Side-chain swaps in a minibinder against a Microvirga cupredoxin-like protein

The target is an EfeO-type cupredoxin-like domain-containing protein from Microvirga, or possibly one domain of it: MLARGLQIGTRVVAMLGLTLAAASSADSPHRAVMKAADYAPKQVRVQVGDVVEWVNQDIVAHTATASDKSWDISVTPGRSGRITMQVPGTFGYFCRYHPNMKGEIVVER

The starting design is a minibinder of 74 residues: QSWKDHMSPEAEKRFKELMKKNGLDVTDETSMAEALRKAKEVLENGDLSSEERKLLEMIASTLEQAVKEEEEES

Predicted structure:
């Protein structure tokens, strides 16, 4: 019985069936690492609905800030931040604290 | 915004130790601009290992942009 896709850990679930996190997996395959004031990889390709995760491995704060300012993710040292990409396009982004620290997300249908 | 909000607790401890080692004091009441000034002084004139220099350069570059953001908002 899957009336509306709730499952997993829970607010939630048994059967039959399939359980699914109401949220996407904690281990996103679309990861960029922030280290040495740089993003690796510099370009991440995703599809609409995919999650991008930034993992800050530096000892200072970083951001991932879209060049058009449509999103701005702050990530403190040793932490990660996530955004779900909902609009197709190519989005340049940068760190507000390190303007030469630049990356790109390509969001395909 | 405090200068220490821009770095890890370990980096904060190392930063204070580096300042003290070089005859400078940084406290919770030290402004972000003053912390930046002291960081730059030690980068220019201080006794730093290569590892300490890399750490301090990262801290200073971060604080410099944070100071610019505060000044532009005032």
């Amino acid at each position: 019985m899957l009336a509306r896709g709730l499952q997993i850990g829970t607010r939630v679930v048994a059967m039959l069936g399939l359980t699914l996190a109401a949220a996407s997996s904690a281990d996103s395959p679309h990861r960029a690492v922030m280290k040495a004031a740089d993003y690796a990889p510099k370009q991440v390709r995703v599809q609409v609905g995919d999650v991008v995760e930034w993992v800050n491995q530096d000892i200072v704060a970083h951001t991932a800030t879209a060049s058009d300012k449509s999103w701005d993710i702050s990530v403190t040292p040793g932490r990660s931040g996530r955004i779900t990409m909902q609009v197709p396009g190519t989005f340049g982004y940068f760190c507000r604290y390190h303007p030469n620290m630049k990356g790109e997300i390509v969001v395909e249908r | 915004q405090s200068w220490k909000d821009h770095m890890s607790p370990e980096a904060e401890k190392r930063f204070k130790e580096l300042m003290k080692k070089n005859g400078l004091d940084v406290t919770d009441e030290t402004s972000m601009a003053e912390a930046l000034r002291k960081a730059k002084e030690v980068l220019e004139n201080g006794d730093l290992s290569s590892e300490e220099r890399k750490l301090l350069e990262m801290i200073a570059s971060t604080l410099e942009q944070a100071v610019k953001e505060e000044e532009e908002e005032s």

The site lies on target loops and comprises A36, A37, D58, I59, V60, A61, T76, P77, R96, Y97 and H98. The binder meets it with a loop near its N-terminus, with A11 on helix 1, and with a face of helix 3 running from M58 to E69.

Every structure and outcome here is computed rather than measured. Each round makes one or more swaps in the template, meaning the best design so far.

Q: Round 1 makes M7L/Q65V. The binder's M7, in the N-terminal loop, grazes target I59, V60 and P77, while its Q65, on helix 3, rests against target Y97. True or false: the variant is predicted to bind less well than the starting design.

A: False; it is predicted to bind better, and both swaps enter the template. L7 and V65 touch the same target residues as their predecessors. Elsewhere, binder S8 gains packing against target I59, and binder M58 against target H98. A compact nonpolar valine may suit the tyrosine ring better than a flexible, polar glutamine, but the swaps come together, so neither can take the credit alone.

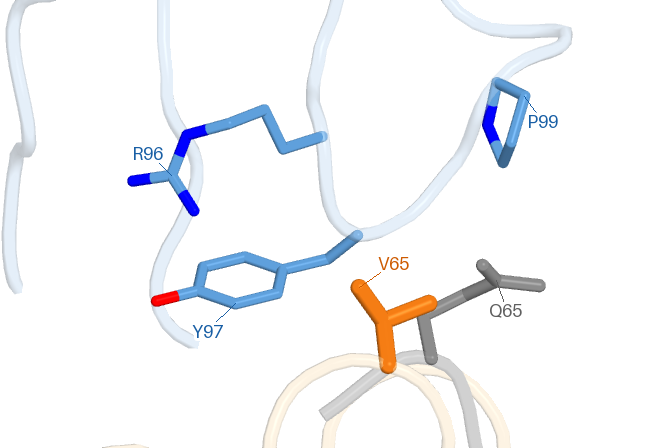
Q65V is shown near target R96, Y97 and P99, with the old side chain in gray, the new one in orange and the target's residues in blue. Only one of the repeated predictions is pictured each time, with dashes for its possible hydrogen bonds; some don't hold up in repeat predictions, and the text doesn't count them.

Q: Round 2 makes E69Q on helix 3, where the binder's E69 forms a salt bridge with target R96. Which is expected to bind more tightly, the variant or the template?

A: The template, by a wide margin. The variant cannot be placed on the target with confidence, so its contacts are unknown. Glutamine is close to glutamate in size but carries no charge, which suggests that the negative charge facing the arginine is what matters.

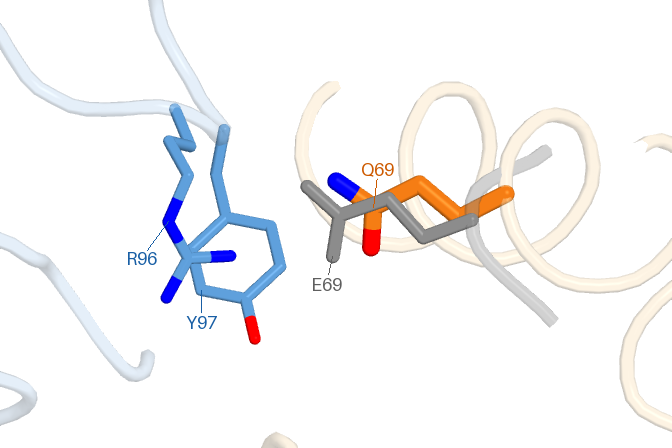
E69Q is shown with target R96 and Y97.

Q: Round 3 makes S8M. The binder's loop residue S8 shares a backbone-to-backbone hydrogen bond with target I59 and lies against target I59 and P77. How would you characterise the effect on binding?

A: Strongly unfavourable in the prediction, and the swap is dropped. No reliable bound arrangement emerges. Methionine has the same backbone groups as serine, so the likely trouble is a side chain too long for a place where the two backbones draw close.

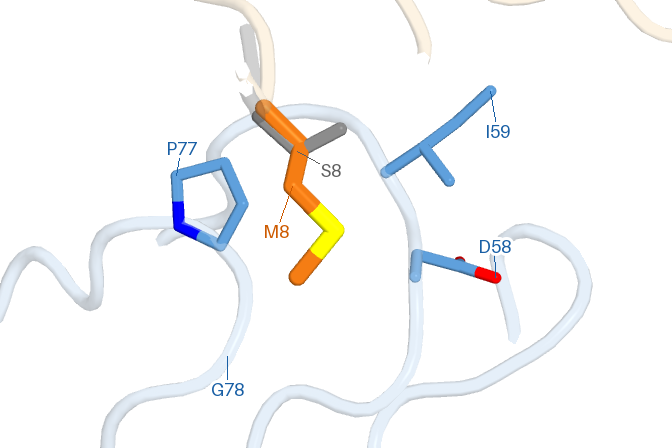
S8M is shown with target D58, I59, P77 and G78.

Q: Round 4 makes T62V on helix 3. The binder's T62 sits against target V60 and Y97 and hydrogen-bonds to target H98. Does the swap help or hurt?

A: It hurts predicted binding, so T62 stays. V62 keeps the packing but loses the hydrogen bond, and binder S61 also loses its bond to target H98. New contacts appear without making up the difference: binder L7 meets target V60, binder S8 hydrogen-bonds to the backbone of target I59, and the backbone of binder M58 bonds to target H98. Valine has nearly the shape of threonine, so the missing hydroxyl is the probable cause.

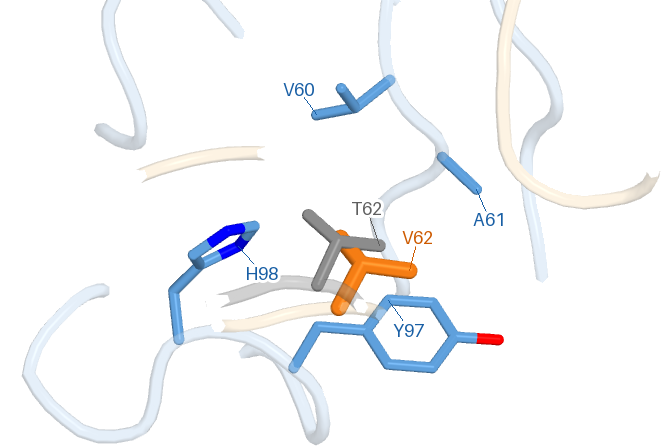
T62V is shown with target V60, A61, Y97 and H98.

Q: Round 5 makes S8T/A11F. Binder S8 pairs with the backbone of target I59 and touches target I59 and P77, and binder A11, on helix 1, leans on the same isoleucine. True or false: predicted binding falls below that of the template.

A: True, far below, and neither swap is kept. The model finds no dependable placement for this variant. Both swaps add bulk beside target I59, so crowding is plausible, though the blame cannot be divided between them.

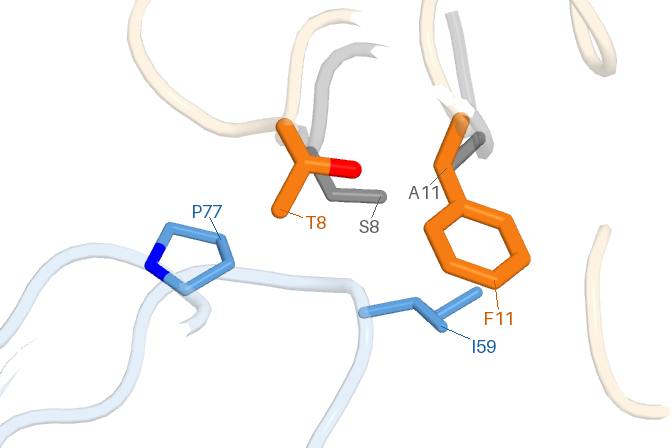
S8T/A11F is shown with target I59 and P77.

Q: Round 6 makes M58W on helix 3, where the binder's M58 lies across target A37, V60 and H98. Compare variant and template: which is predicted to hold the target more tightly?

A: The template, by far. W58 still touches target A37 and V60 and now reaches target D58 and I59, but it leaves target H98, which also loses its hydrogen bond from binder S61. The large, rigid ring probably cannot settle where a flexible methionine does. Reaching new residues does not necessarily improve the fit.

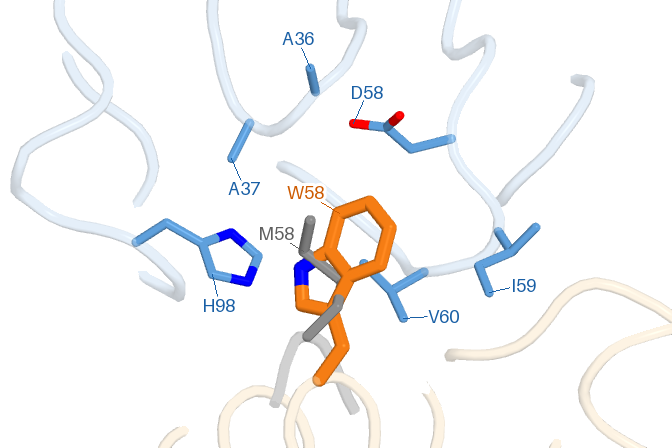
M58W is shown with target A36, A37, D58, I59, V60 and H98.

Q: Round 7 makes A66Y on helix 3. The binder's A66 only brushes target Y97. What is the effect on binding?

A: Unfavourable: predicted binding suffers greatly, and A66 stays. The modelled complex is too uncertain to show new contacts. One possibility is that a tyrosine has no room here and pushes helix 3 away from the target.

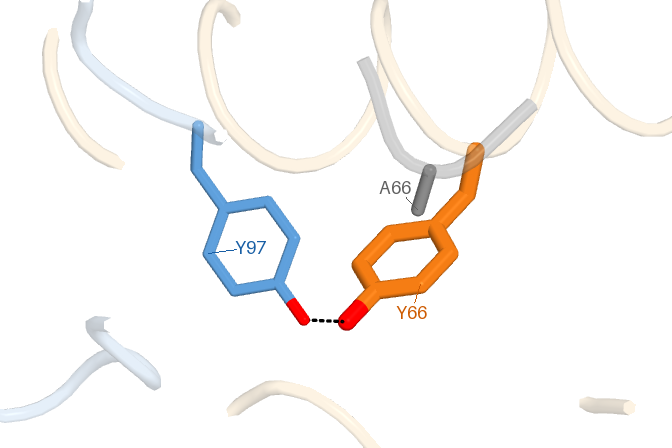
A66Y is shown with target Y97.

Q: Round 8 makes H6F in the N-terminal loop, where the backbone of binder H6 hydrogen-bonds to that of target A61. Does it help or hurt?

A: It helps predicted binding greatly, and H6F joins M7L/Q65V in the template. F6 keeps the backbone bond and adds packing against target A61 and Y97. The phenyl ring, less polar than histidine, probably makes a better cover for the alanine methyl group and the tyrosine ring. The loop now also shares target Y97 with helix 3.

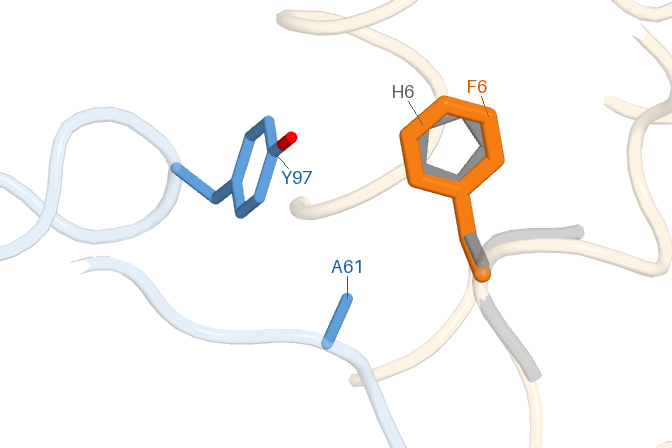
H6F is shown with target A61 and Y97.

Q: Round 9 makes V65Y on helix 3, where binder V65 rests on target Y97. True or false: the binder is no longer expected to bind as well as the template.

A: True; it is predicted to bind far less well, so V65 stays. Y65 still meets target Y97 and extends to target P99, while binder M58 loses its packing against target H98. The larger side chain may shift the helix enough to disturb the fit two turns away.

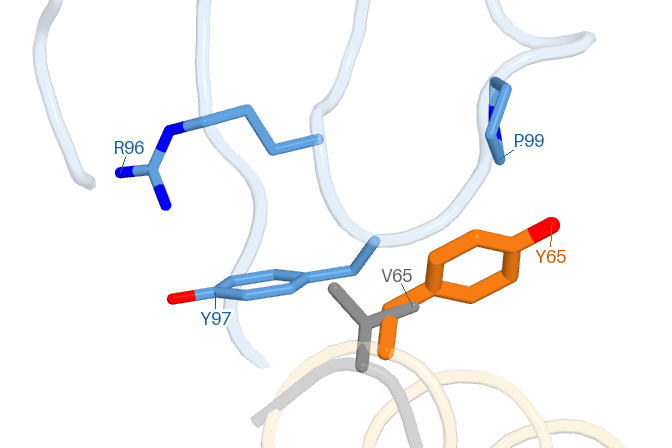
V65Y is shown with target R96, Y97 and P99.

Q: Round 10 makes E44A on helix 2. The binder's E44 has no lasting contact with the target. Which should bind more tightly, the variant or the template?

A: Neither; they look equivalent in the prediction, and the template is unchanged. A44 makes no regular contact either, which is probably why removing the charge matters little.

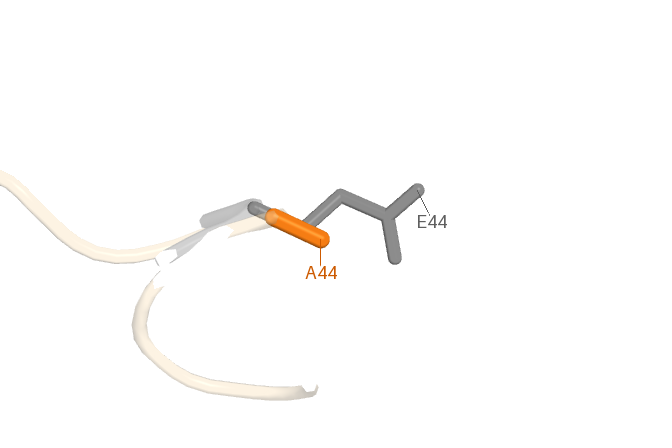
E44A is shown, with no target residue close enough to draw.

Q: Round 11 makes D25E in a binder loop, where D25 does not consistently touch the target. How would you describe the effect on binding?

A: Neutral: computed binding is about the same, and the swap is not adopted. E25 carries the same charge on a slightly longer side chain and still finds no steady partner on the target.

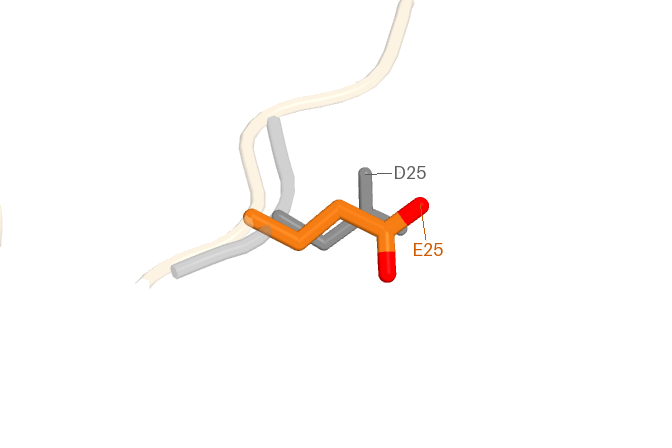
D25E is shown, with no target residue within drawing range.

Q: Round 12 makes F6D/L7H in the N-terminal loop. Binder F6 bonds to the backbone of target A61 and covers target A61 and Y97, while binder L7 skims target I59 and P77. Does the pair help or hurt?

A: It hurts predicted binding severely and is discarded. D6 keeps the backbone bond and the packing with target A61 but loses target Y97, and H7 settles against target V60. Binder E10 and K54 gain contact with target I59 and A36, respectively. Target H98 loses its hydrogen bonds from binder S61 and T62, and its packing with binder M58 gives way to a bond from that residue's backbone. A charged aspartate is probably a poor substitute for the ring on this largely nonpolar patch, although L7H may contribute to the loss.

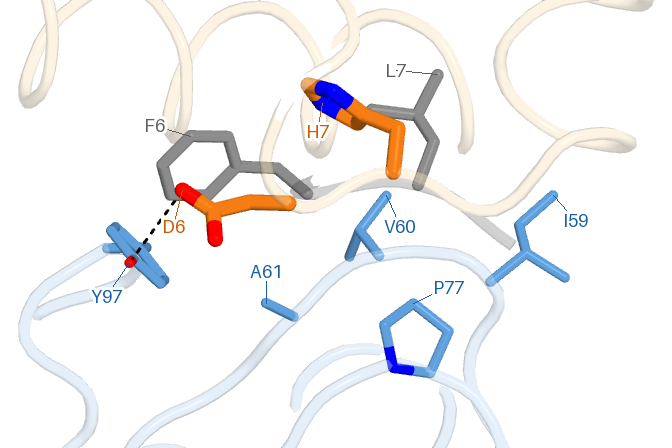
F6D/L7H is shown with target I59, V60, A61, P77 and Y97.

Q: Round 13 makes K38R on helix 2, where binder K38 has no persistent target contact. True or false: the variant is predicted to bind less well than the template.

A: False; predicted binding is about equal, and the template keeps K38. R38 preserves the positive charge and likewise stays out of the interface, so the target presumably sees little difference.

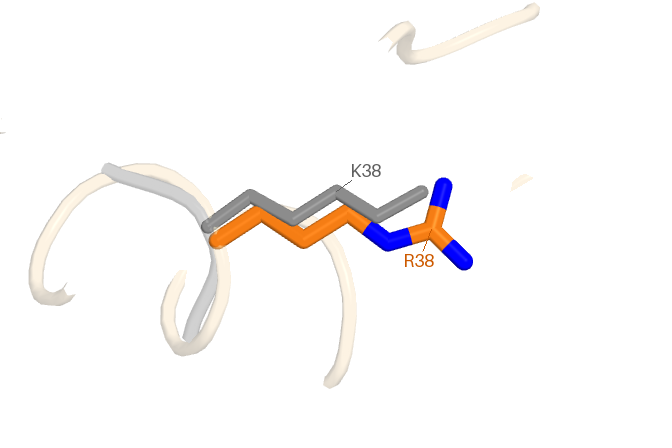
K38R is shown, with no target residue near enough to include.

Q: Round 14 makes E51G early in helix 3, where binder E51 makes no regular contact with the target. Of variant and template, which is the tighter binder in the model?

A: Neither stands out, and the template stays. G51 also lacks a steady contact. Glycine tends to weaken helices, but it may be tolerated this close to the start of one.

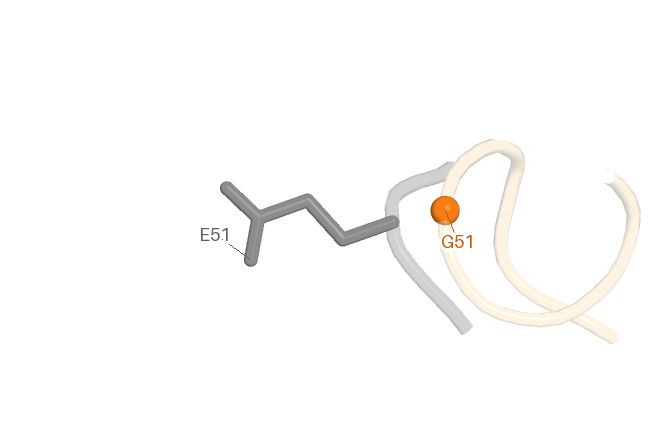
E51G is shown, with no target residue close enough to appear.

Q: Round 15 makes E71A near the end of helix 3. Binder E71 has no stable partner on the target. How does the swap affect binding?

A: It is neutral: predicted binding is essentially unaltered, and E71 is retained. A71 gains no lasting contact. The contrast with binder E69 suggests that a glutamate in this stretch matters when it has a specific partner.

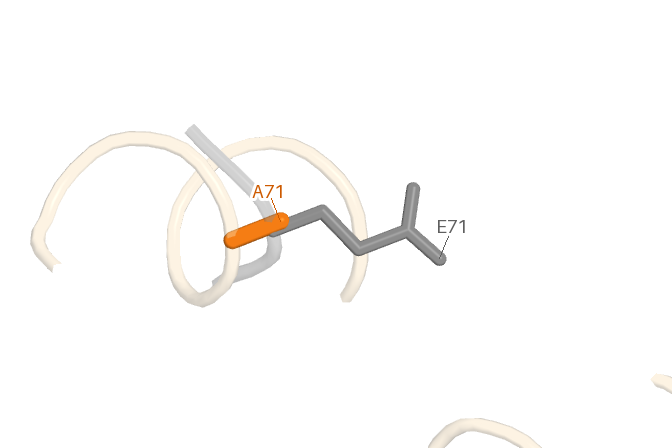
E71A is shown, with no target residue near enough to draw.

Q: Round 16 makes S74Q in the loop at the binder's C-terminus, where S74 does not steadily engage the target. Does it help or hurt?

A: Neither, according to the prediction, so the template is unchanged. Q74 does not engage the target either, and the chain end probably has room for the longer polar side chain.

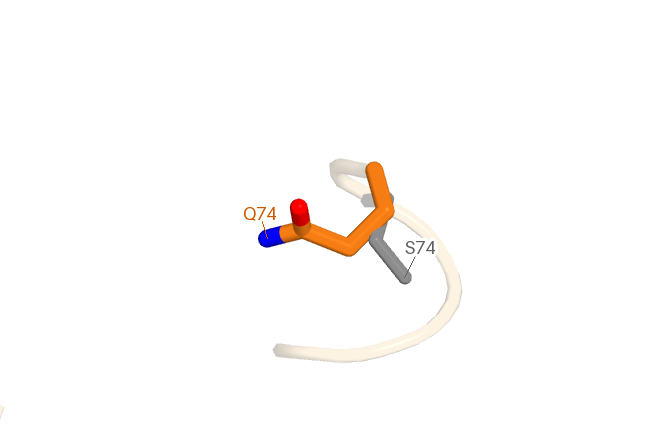
S74Q is shown, with no target residue in drawing range.

Q: Round 17 makes V65I on helix 3, where binder V65 lies against target Y97. True or false: the variant falls short of the template in predicted binding.

A: True; it is predicted to bind less well, and V65 stays. I65 touches target Y97 just as valine does, so the contacts do not explain the loss. Together with the larger loss for tyrosine, the result hints that space at this position is limited.

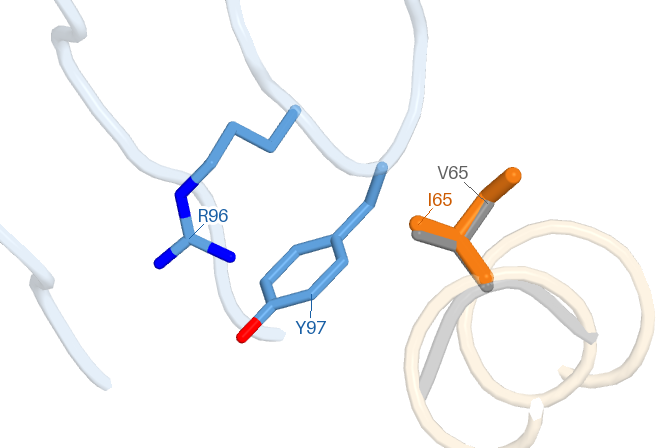
V65I is shown with target R96 and Y97.

The best design overall comes from round 8, carries H6F/M7L/Q65V, and is predicted to bind far better than the start, with a confidently modelled interface.

Its sequence is: QSWKDFLSPEAEKRFKELMKKNGLDVTDETSMAEALRKAKEVLENGDLSSEERKLLEMIASTLEVAVKEEEEES

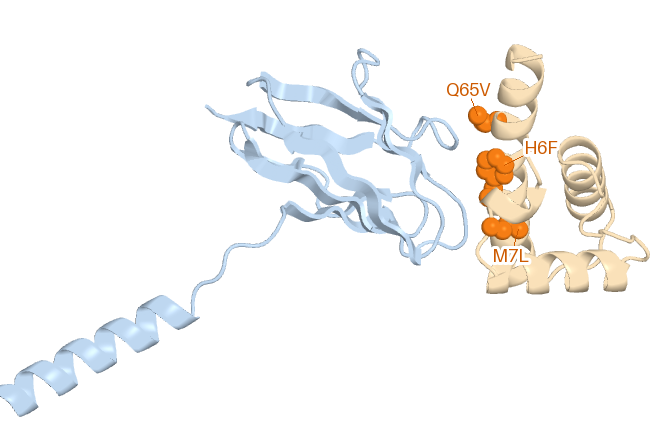
The whole final complex is shown with the target in pale blue, the binder in pale orange and the side chains that differ from the start as orange spheres.

For this target, the predictions favour a binder loop whose backbone pairs with target A61 and I59 through binder positions 6 and 8. Position 6 does best with a nonpolar aromatic ring that also reaches target Y97, and phenylalanine there is the only gain traced to a single swap. Small residues are favoured near target I59: serine at binder position 8 and probably alanine at 11, which is changed only as part of a pair. Leucine at binder position 7 is compatible, but its own contribution is unresolved.

On the binder's helix 3, the predictions favour a flexible methionine at 58 against target A37, V60 and H98, and hydroxyl groups at 61 and 62 for hydrogen bonds to target H98, though only 62 is tested directly. They also favour a compact valine at 65 and a small alanine at 66 beside target Y97, and a negatively charged glutamate at 69 opposite target R96. The swaps tried at binder positions 25, 38, 44, 51, 71 and 74 make little predicted difference. The changes to avoid in the binder are added bulk at 8, 58, 65 or 66, removal of the hydroxyl at 62 or the charge at 69, and probably a charged residue in place of the ring at 6.